# Reshaping a nanobody's interface with a DUF3088 family protein

The surface this nanobody covers is mostly loop, with the edge of a helix alongside. It belongs to a DUF3088 family protein from Gammaproteobacteria, and it mixes aromatic and aliphatic side chains with acidic residues and exposed backbone.

Target sequence: MPKPQLFLLTPGYGESENQFCPDCALVEGFFVYQPALKAMVDFHYIAFTRPRAPLVQLLGEALQNSPALVFPEGIYPEGVPVADSGRAYLNDGRAICTWLGNQAKGLIPS

Starting nanobody sequence: QVQLVESGGGLVQAGGSLRLSCAASGFTVSSRRIGWYRQAPGKQRELVAAILSDGSLKYADFVEGRFTISRGNAKNTVYLQMNSLSVEDTAVYYCATFRRITRGTRKLYWGQGTQVTVSS

Structure prediction before any mutation:
């Protein structure tokens, strides 16, 4: 059974190569607290600069915000939005962690 | 007000058949993508079959020719004929259509579901 694909921005972007995405850092911290849950997803690190080709391909040009969790084709978790491409997804760090934590009956962000 | 009501579920022996019905109100079934989805215990909802906006049909790979989706426009109803059922088809079956949320994204609007149980 394929896993959801988790897209995170690679840290160290910007003019001085010293920036990171705070919403992605929330997701990283979720897995620091619960390392066993890393097995729930396939991790993909992508560049900050648009177009973010993997997200455009999966979700369309309107949905490039990161972090993003993209569910397998044909899988439609309850309450999760669906891109016009047909893929169910979450693209908010808090929502991603809440979904994963609830599935695992683990910790969720406040 | 969009409403979808599934019926036709029940207990059936492996190898048997069932026909599910999805009665729609608040929209015309011929005007929207509408489909059948299922959820087995401990799993996520997954596509079974859909009638796309252009009238073409889509089936999940696991259907393997066993199920047929159709619509009866006079009754504003979508059907799922399920043949050669196996235990792995045991699930709650949902009818659903899309509702636009914002540019680029939609949300599935679900019926209440009908239980299909396949005994070995």
């Amino acid at each position: 059974m394929p896993k959801p694909q988790l897209f995170l921005l690679t840290p160290g972007y910007g003019e001085s190569e010293n920036q990171f995405c705070p919403d992605c850092a929330l997701v990283e911290g979720f897995f620091v607290y619960q390392p066993a849950l890393k097995a729930m997803v396939d991790f993909h690190y992508i560049a900050f600069t648009r177009p973010r080709a993997p997200l455009v391909q999966l979700l369309g040009e309107a949905l490039q915000n990161s972090p993003a969790l993209v569910f397998p084709e044909g899988i439609y978790p309850e309450g999760v939005p669906v891109a016009d491409s047909g893929r169910a997804y979450l693209n908010d760090g808090r929502a991603i962690c809440t979904w994963l934590g609830n599935q695992a009956k683990g910790l969720i962000p406040s | 007000q969009v409403q979808l009501v599934e019926s036709g579920g029940g207990l059936v022996q492996a190898g048997g058949s069932l026909r599910l019905s999805c009665a729609a109100s608040g929209f015309t079934v011929s005007s929207r993508r509408i489909g059948w989805y299922r959820q087995a215990p401990g799993k996520q909802r997954e596509l079974v079959a859909a009638i796309l906006s252009d009238g073409s049909l889509k089936y999940a790979d696991f259907v393997e020719g066993r199920f047929t989706i159709s619509r009866g426009n006079a009754k504003n109803t979508v059907y799922l004929q399920m043949n050669s059922l196996s235990v792995e088809d045991t699930a709650v079956y949902y009818c659903a259509t899309f509702r636009r949320i914002t540019r680029g994204t939609r949300k599935l609007y679900w019926g209440q579901g009908t239980q299909v149980t396949v005994s070995s």

All structures and binding effects described here are computed, not measured. Residues are numbered sequentially along each chain, without an antibody numbering scheme.

In the starting model, the binder's framework residues Tyr37, Gln44, Arg45, Leu47 and Trp110 meet the target from Gly74 to Glu78. The binder's third hypervariable loop, CDR3, runs along target Val82 and Asp84 and also reaches Tyr76 and Tyr89. Each variant is built on the baseline, meaning the best design so far, and compared with it.

## R100Y + T105L + R106F

Owing to R100Y + T105L + R106F, the complex is predicted to weaken sharply. In the baseline CDR3, Arg100 and Arg106 form salt bridges with target Asp84, while Thr105 hydrogen-bonds to target Tyr89 and the Val82 backbone. The replacements remove those charges and the threonine hydroxyl, and the variant cannot be placed reliably on the target. Lost polar pairing is a plausible cause, though no single replacement can be blamed.

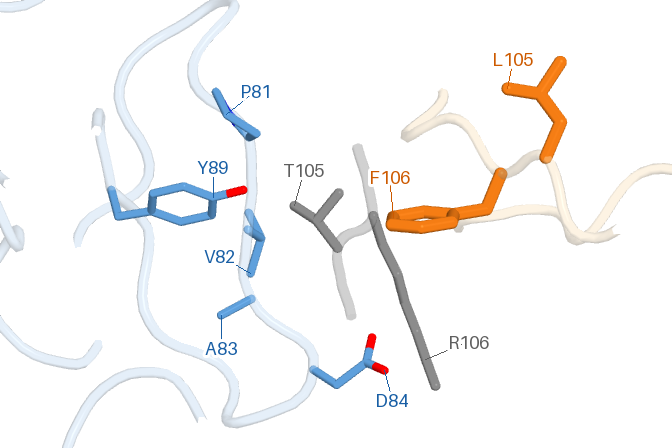
T105L and R106F overlaid on the baseline pose near target Val82, Asp84 and Tyr89, with old side chains in gray, new ones in orange and target residues in blue. In every panel, a dashed line is a polar contact in that particular model; the text counts only contacts that most of the models share.

## R32N

Introducing R32N into the binder lowers its predicted affinity for the target. This CDR1 position makes no lasting target contact as either arginine or asparagine, so the contacts do not explain the loss. Arg32 stays.

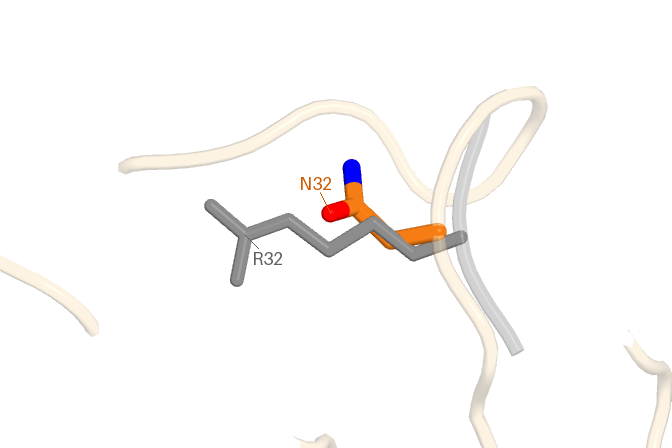
R32N, with no target residue near enough to be drawn.

## R100H + G104R + R106I

The R100H + G104R + R106I variant is expected to lose a great deal of affinity. It gives up the CDR3 arginines that pair with target Asp84 and adds bulk at binder Gly104, whose backbone bonds to that same aspartate. No dependable binding arrangement emerges, so a new arginine nearby apparently cannot make up for these changes.

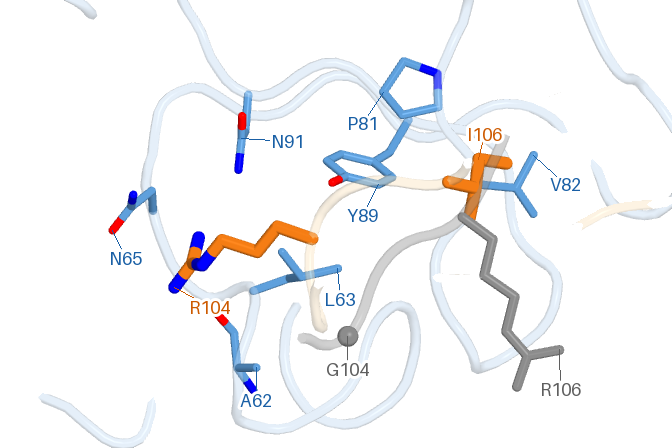
G104R and R106I overlaid on the baseline pose near target Ala62, Leu63, Val82 and Tyr89.

## R100L

With R100L alone, the modelled complex weakens greatly. Leucine cannot reproduce the salt bridge from binder Arg100 to target Asp84, and the binder's placement becomes uncertain. This suggests that the starting CDR3 relies on Arg100, whether for charge pairing or for its own shape.

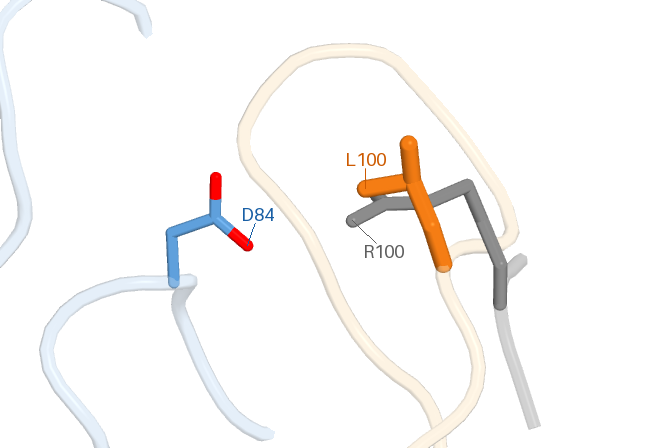
R100L beside target Asp84.

## T105W

Introducing T105W sharply lowers the binder's predicted affinity. In CDR3, Thr105 rests against target Tyr89 and hydrogen-bonds to both that residue and the Val82 backbone. With tryptophan, the model finds no convincing fit, probably because the large indole lacks the hydroxyl and crowds a site suited to a small side chain.

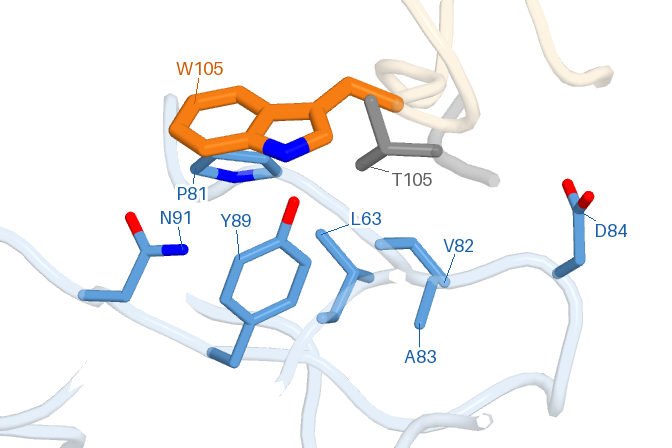
T105W among target Leu63, Val82, Asp84 and Tyr89.

## G104M

The G104M variant is predicted to lose much of its affinity. Binder Gly104 makes a main-chain hydrogen bond with target Asp84, whereas the methionine variant has no well-defined position on the target. Glycine allows backbone angles that other residues resist, and this part of CDR3 may need that freedom.

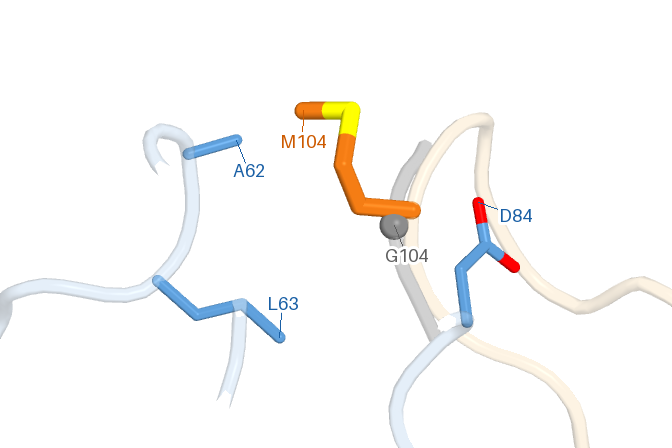
G104M near target Ala62, Leu63 and Asp84.

## I101E

Owing to I101E, the computed complex becomes far weaker. Binder Ile101 only grazes target Pro81, which hardly accounts for so large an effect, and the variant's contacts are too uncertain to read. A new carboxylate might disturb CDR3 or be repelled by the acidic target loop.

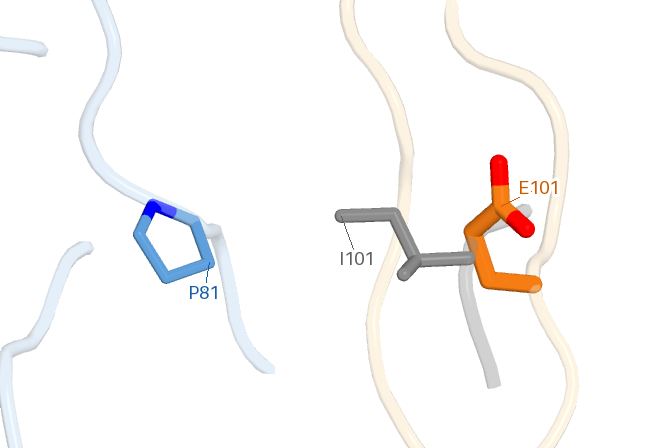
I101E overlaid on the baseline pose beside target Pro81.

## S31T + F98L + L108P

Introducing S31T + F98L + L108P greatly reduces the expected affinity. Ser31 in CDR1 has no stable target contact, but in CDR3, Phe98 lies against target Val82 and Leu108 against target Tyr76. The variant settles into no trustworthy pose. Reduced hydrophobic coverage and proline's backbone constraint could both contribute.

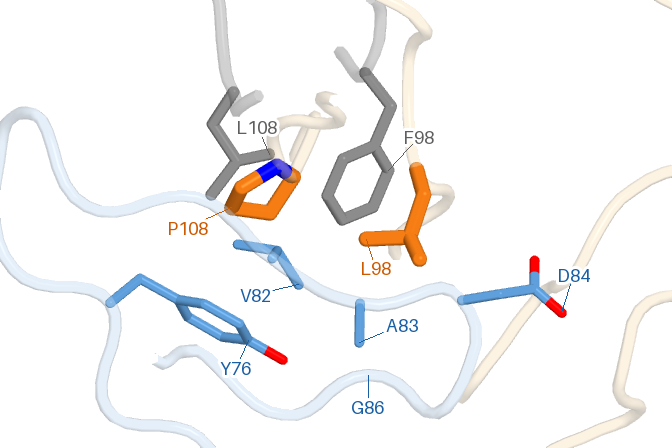
F98L and L108P near target Tyr76, Val82 and Gly86.

## G104L

The G104L variant is predicted to lose affinity. The leucine gains contact with target Ala62 and Leu63, but the backbone bond to target Asp84 disappears. Binder Thr105 also loses its hydrogen bonds to target Val82 and Tyr89, and binder Arg45 no longer lies against target Glu78. As with methionine, a side chain here seems to unsettle the loop, at a cost the added hydrophobic contact does not repay.

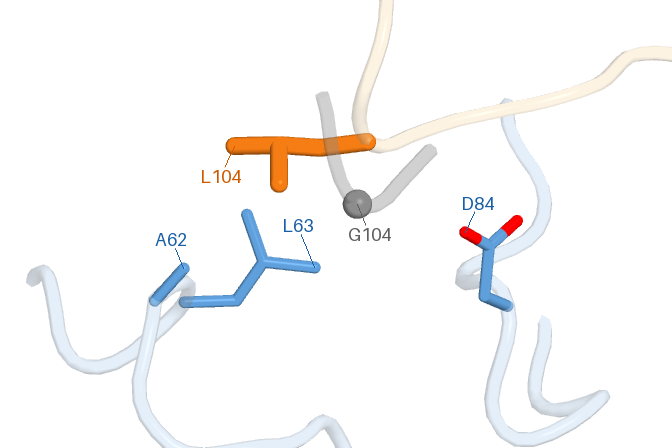
G104L near target Ala62, Leu63 and Asp84.

## R103V

With R103V, the predicted complex stays about as strong as before. Arginine and valine alike only brush target Ala62, suggesting that charge at this CDR3 position matters little here. Without a clear gain, the starting design remains the baseline.

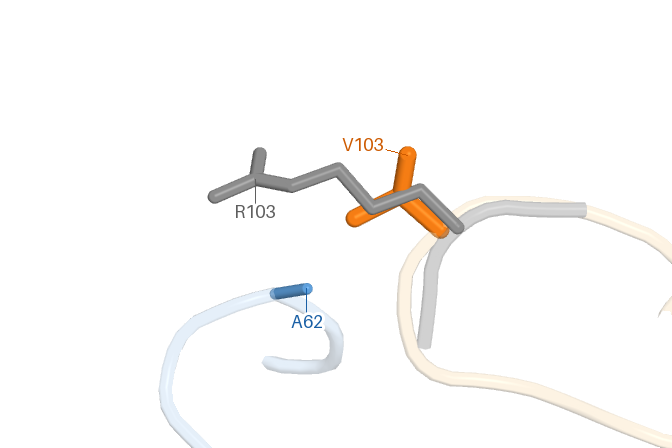
R103V beside target Ala62.

## F98M + R100H + R106L

Introducing F98M + R100H + R106L lowers the computed affinity steeply. The binder loses the aromatic ring against target Val82 along with the arginines that bridge to target Asp84, and its pose is left unresolved. The result agrees with the earlier sensitivity of binder Arg100, although the replacements' effects cannot be separated.

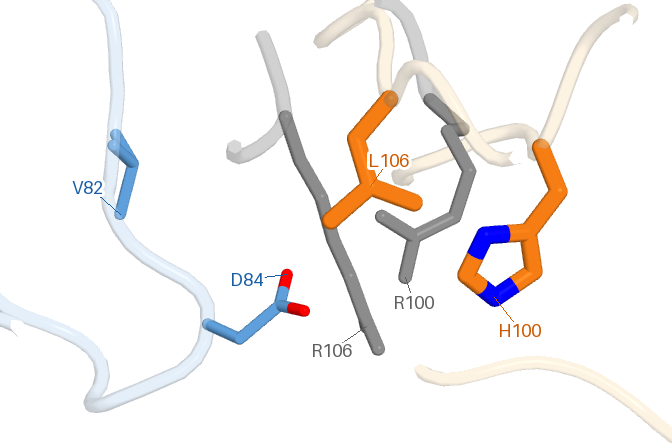
R106L and R100H overlaid on the baseline pose near target Val82 and Asp84.

## K107Q

The K107Q variant is predicted to gain affinity and becomes the baseline. In CDR3, Lys107 makes only glancing contact with target Gly79, and the neutral glutamine has no persistent target partner. Direct contacts therefore leave the improvement unexplained.

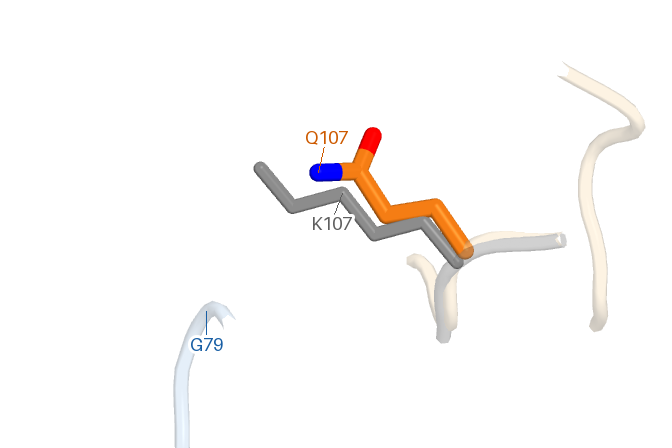
K107Q near target Gly79.

## L108P

Owing to L108P, the modelled complex weakens. In the current baseline, binder Leu108 sits against target Tyr76 and Val82. Proline merely skims target Val80, and binder Arg45 loses its packing against target Glu78. Leucine's reach appears necessary to span this hydrophobic patch, and it is retained.

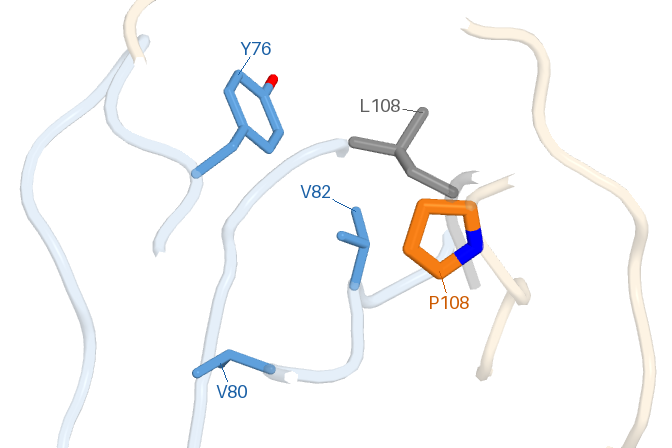
L108P among target Tyr76, Val80 and Val82.

## I34V + F98W + R106Y

Introducing I34V + F98W + R106Y raises the binder's predicted affinity, and all three replacements enter the baseline. Where binder Phe98 meets only target Val82, the larger Trp98 also reaches Tyr76 and Gly86. Binder Tyr106 keeps the main-chain bond to target Val82 and lies against Asp84, giving up arginine's salt bridge and hydrogen bond to that residue.

Framework Leu47 also gains contact with target Tyr76, while position 34 in CDR1 has no steady target contact before or after. Broader aromatic coverage is a reasonable explanation, but this variant alone cannot assign the credit.

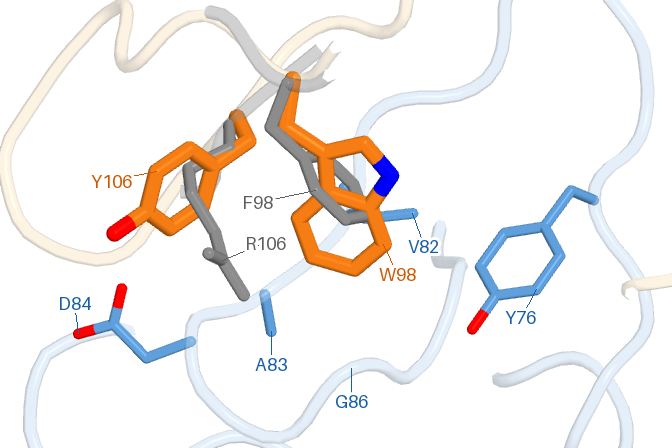
R106Y and F98W near target Tyr76, Val82, Asp84 and Gly86.

## W98F

The W98F variant is expected to lose a large amount of affinity. Restoring phenylalanine keeps the contact with target Val82 but drops those with Tyr76 and Gly86. This reversal isolates binder position 98 and shows that tryptophan matters in the new baseline, probably because its fused rings span a surface that phenylalanine cannot.

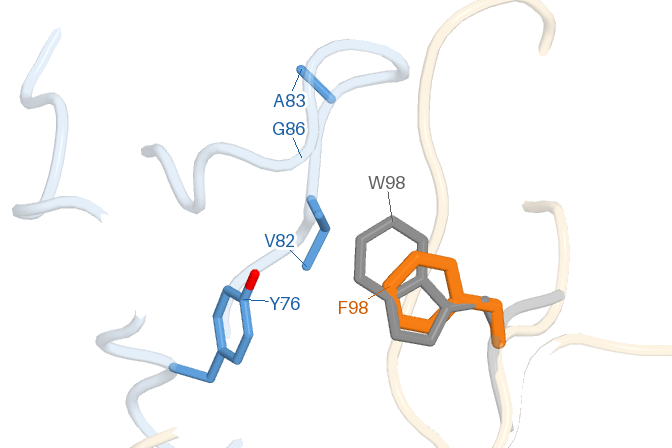
W98F among target Tyr76, Val82 and Gly86.

## Y106V

Owing to Y106V, the predicted complex weakens severely. Binder Val106 preserves the backbone bond to target Val82 and nestles against that residue, but tyrosine's contact with target Asp84 is gone. The backbone bond is evidently not enough, and a short, branched side chain seems to leave Asp84 poorly covered. Tyr106 stays.

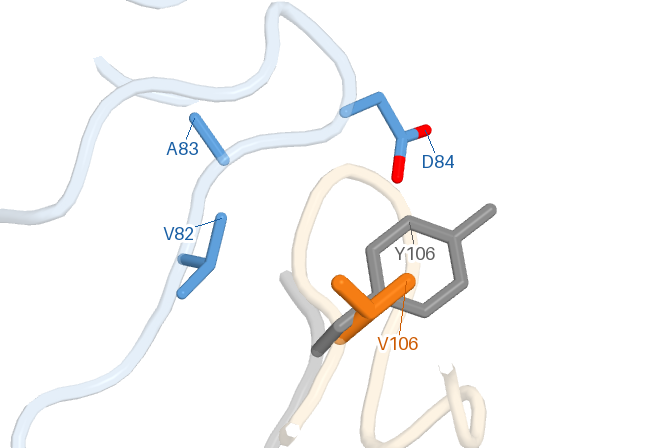
Y106V beside target Val82, Ala83 and Asp84.

## T102G

Introducing T102G raises the computed affinity, and the glycine is carried forward. Neither residue at this CDR3 position holds a contact with the target, so the changes appear in its neighbours. Binder Thr105 gains contact with target Leu63 and recovers a hydrogen bond to the Val82 backbone, while binder Tyr106 gains a hydrogen bond to target Asp84. Glycine may let the loop turn more easily and seat these residues better.

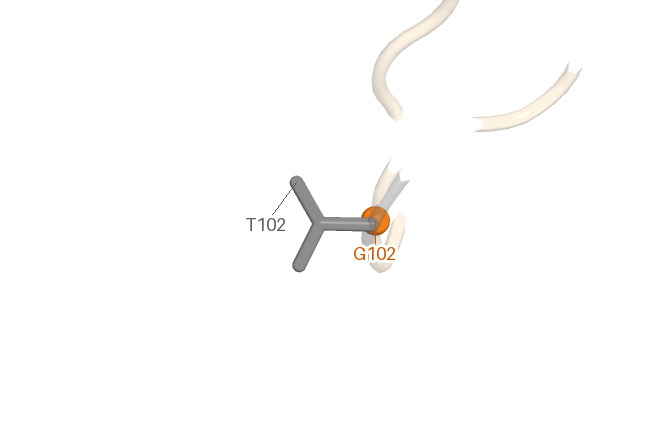
T102G, with no target residue near enough to be drawn.

## K58N + Y106V + L108R

The K58N + Y106V + L108R variant is predicted to lose affinity heavily. Lys58 in CDR2 scarcely reaches target Glu73, whereas binder Tyr106 engages target Val82 and Asp84, and binder Leu108 covers target Tyr76 and Val82. The variant has no credible bound geometry. Y106V is already unfavorable alone, and a charge on the hydrophobic patch may add to the damage.

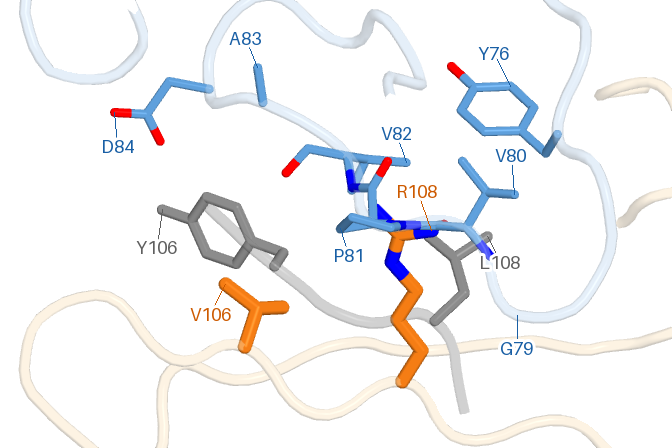
Y106V and L108R overlaid on the baseline pose near target Tyr76, Val82 and Asp84.

## W98Y + T105A + Y106R

With W98Y + T105A + Y106R, the modelled complex weakens, so the baseline stands. Binder Tyr98 touches target Val82 but misses Tyr76 and Gly86. Binder Ala105 loses threonine's hydrogen bonds and its close fit against target Leu63 and Tyr89. Binder Arg106 keeps the backbone bond to target Val82, and both it and binder Arg100 again form salt bridges with target Asp84. Restored charge pairing apparently does not offset the losses.

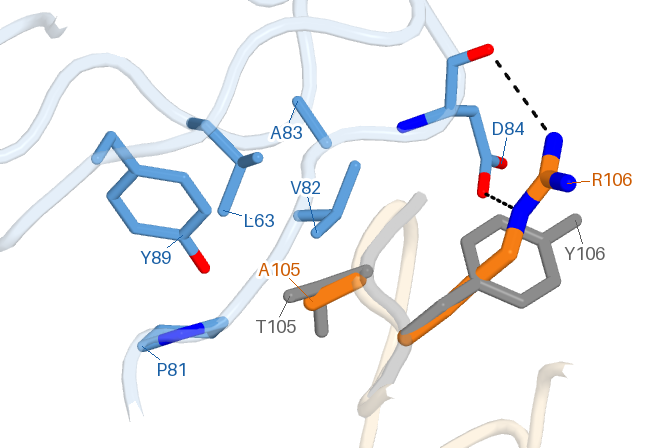
Y106R and T105A near target Leu63, Val82, Asp84 and Tyr89.

## The resulting design

The best design carries I34V + F98W + T102G + R106Y + K107Q. It is predicted to bind far better than the starting nanobody, and its interface is modelled with confidence.

Final sequence: QVQLVESGGGLVQAGGSLRLSCAASGFTVSSRRVGWYRQAPGKQRELVAAILSDGSLKYADFVEGRFTISRGNAKNTVYLQMNSLSVEDTAVYYCATWRRIGRGTYQLYWGQGTQVTVSS

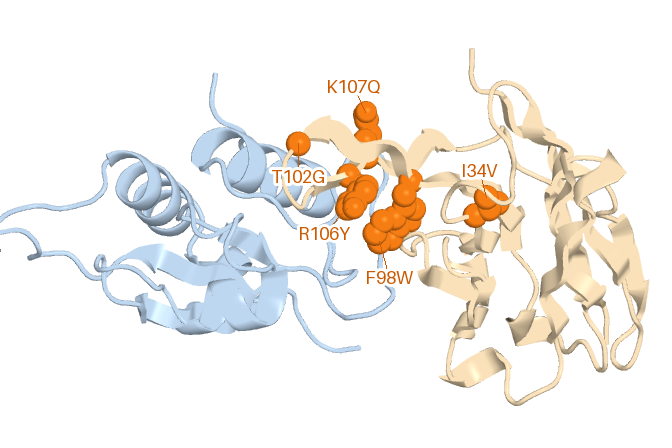
The whole final complex, with the target in pale blue, the binder in pale orange and side chains that differ from the start as orange spheres.

## What this target wants from a binder

The predictions favor broad hydrophobic coverage of target Tyr76 and Val82, supplied by tryptophan at binder position 98 and leucine at 108. Framework Tyr37, Leu47 and Trp110 also surround target Tyr76, binder Gln44 hydrogen-bonds to target Gln103, and binder Arg45 pairs with target Glu78, although no variant tests these framework positions.

Along target Val82 to Asp84, the models favor backbone pairing with a closely fitted CDR3. That means glycine at binder position 104, a small hydroxyl-bearing threonine at 105 and, alongside Trp98, a tyrosine at 106 that both covers and hydrogen-bonds to target Asp84. Binder Gly102 and Gln107 are also preferred despite having no steady target contact.

The predictions disfavor smaller rings at binder position 98, bulk at 104 or 105, valine at 106, proline at 108, glutamate at 101 and asparagine at 32. They also argue for keeping binder Arg100, whose replacement is costly in the starting loop, even though the final interface does without its salt bridge.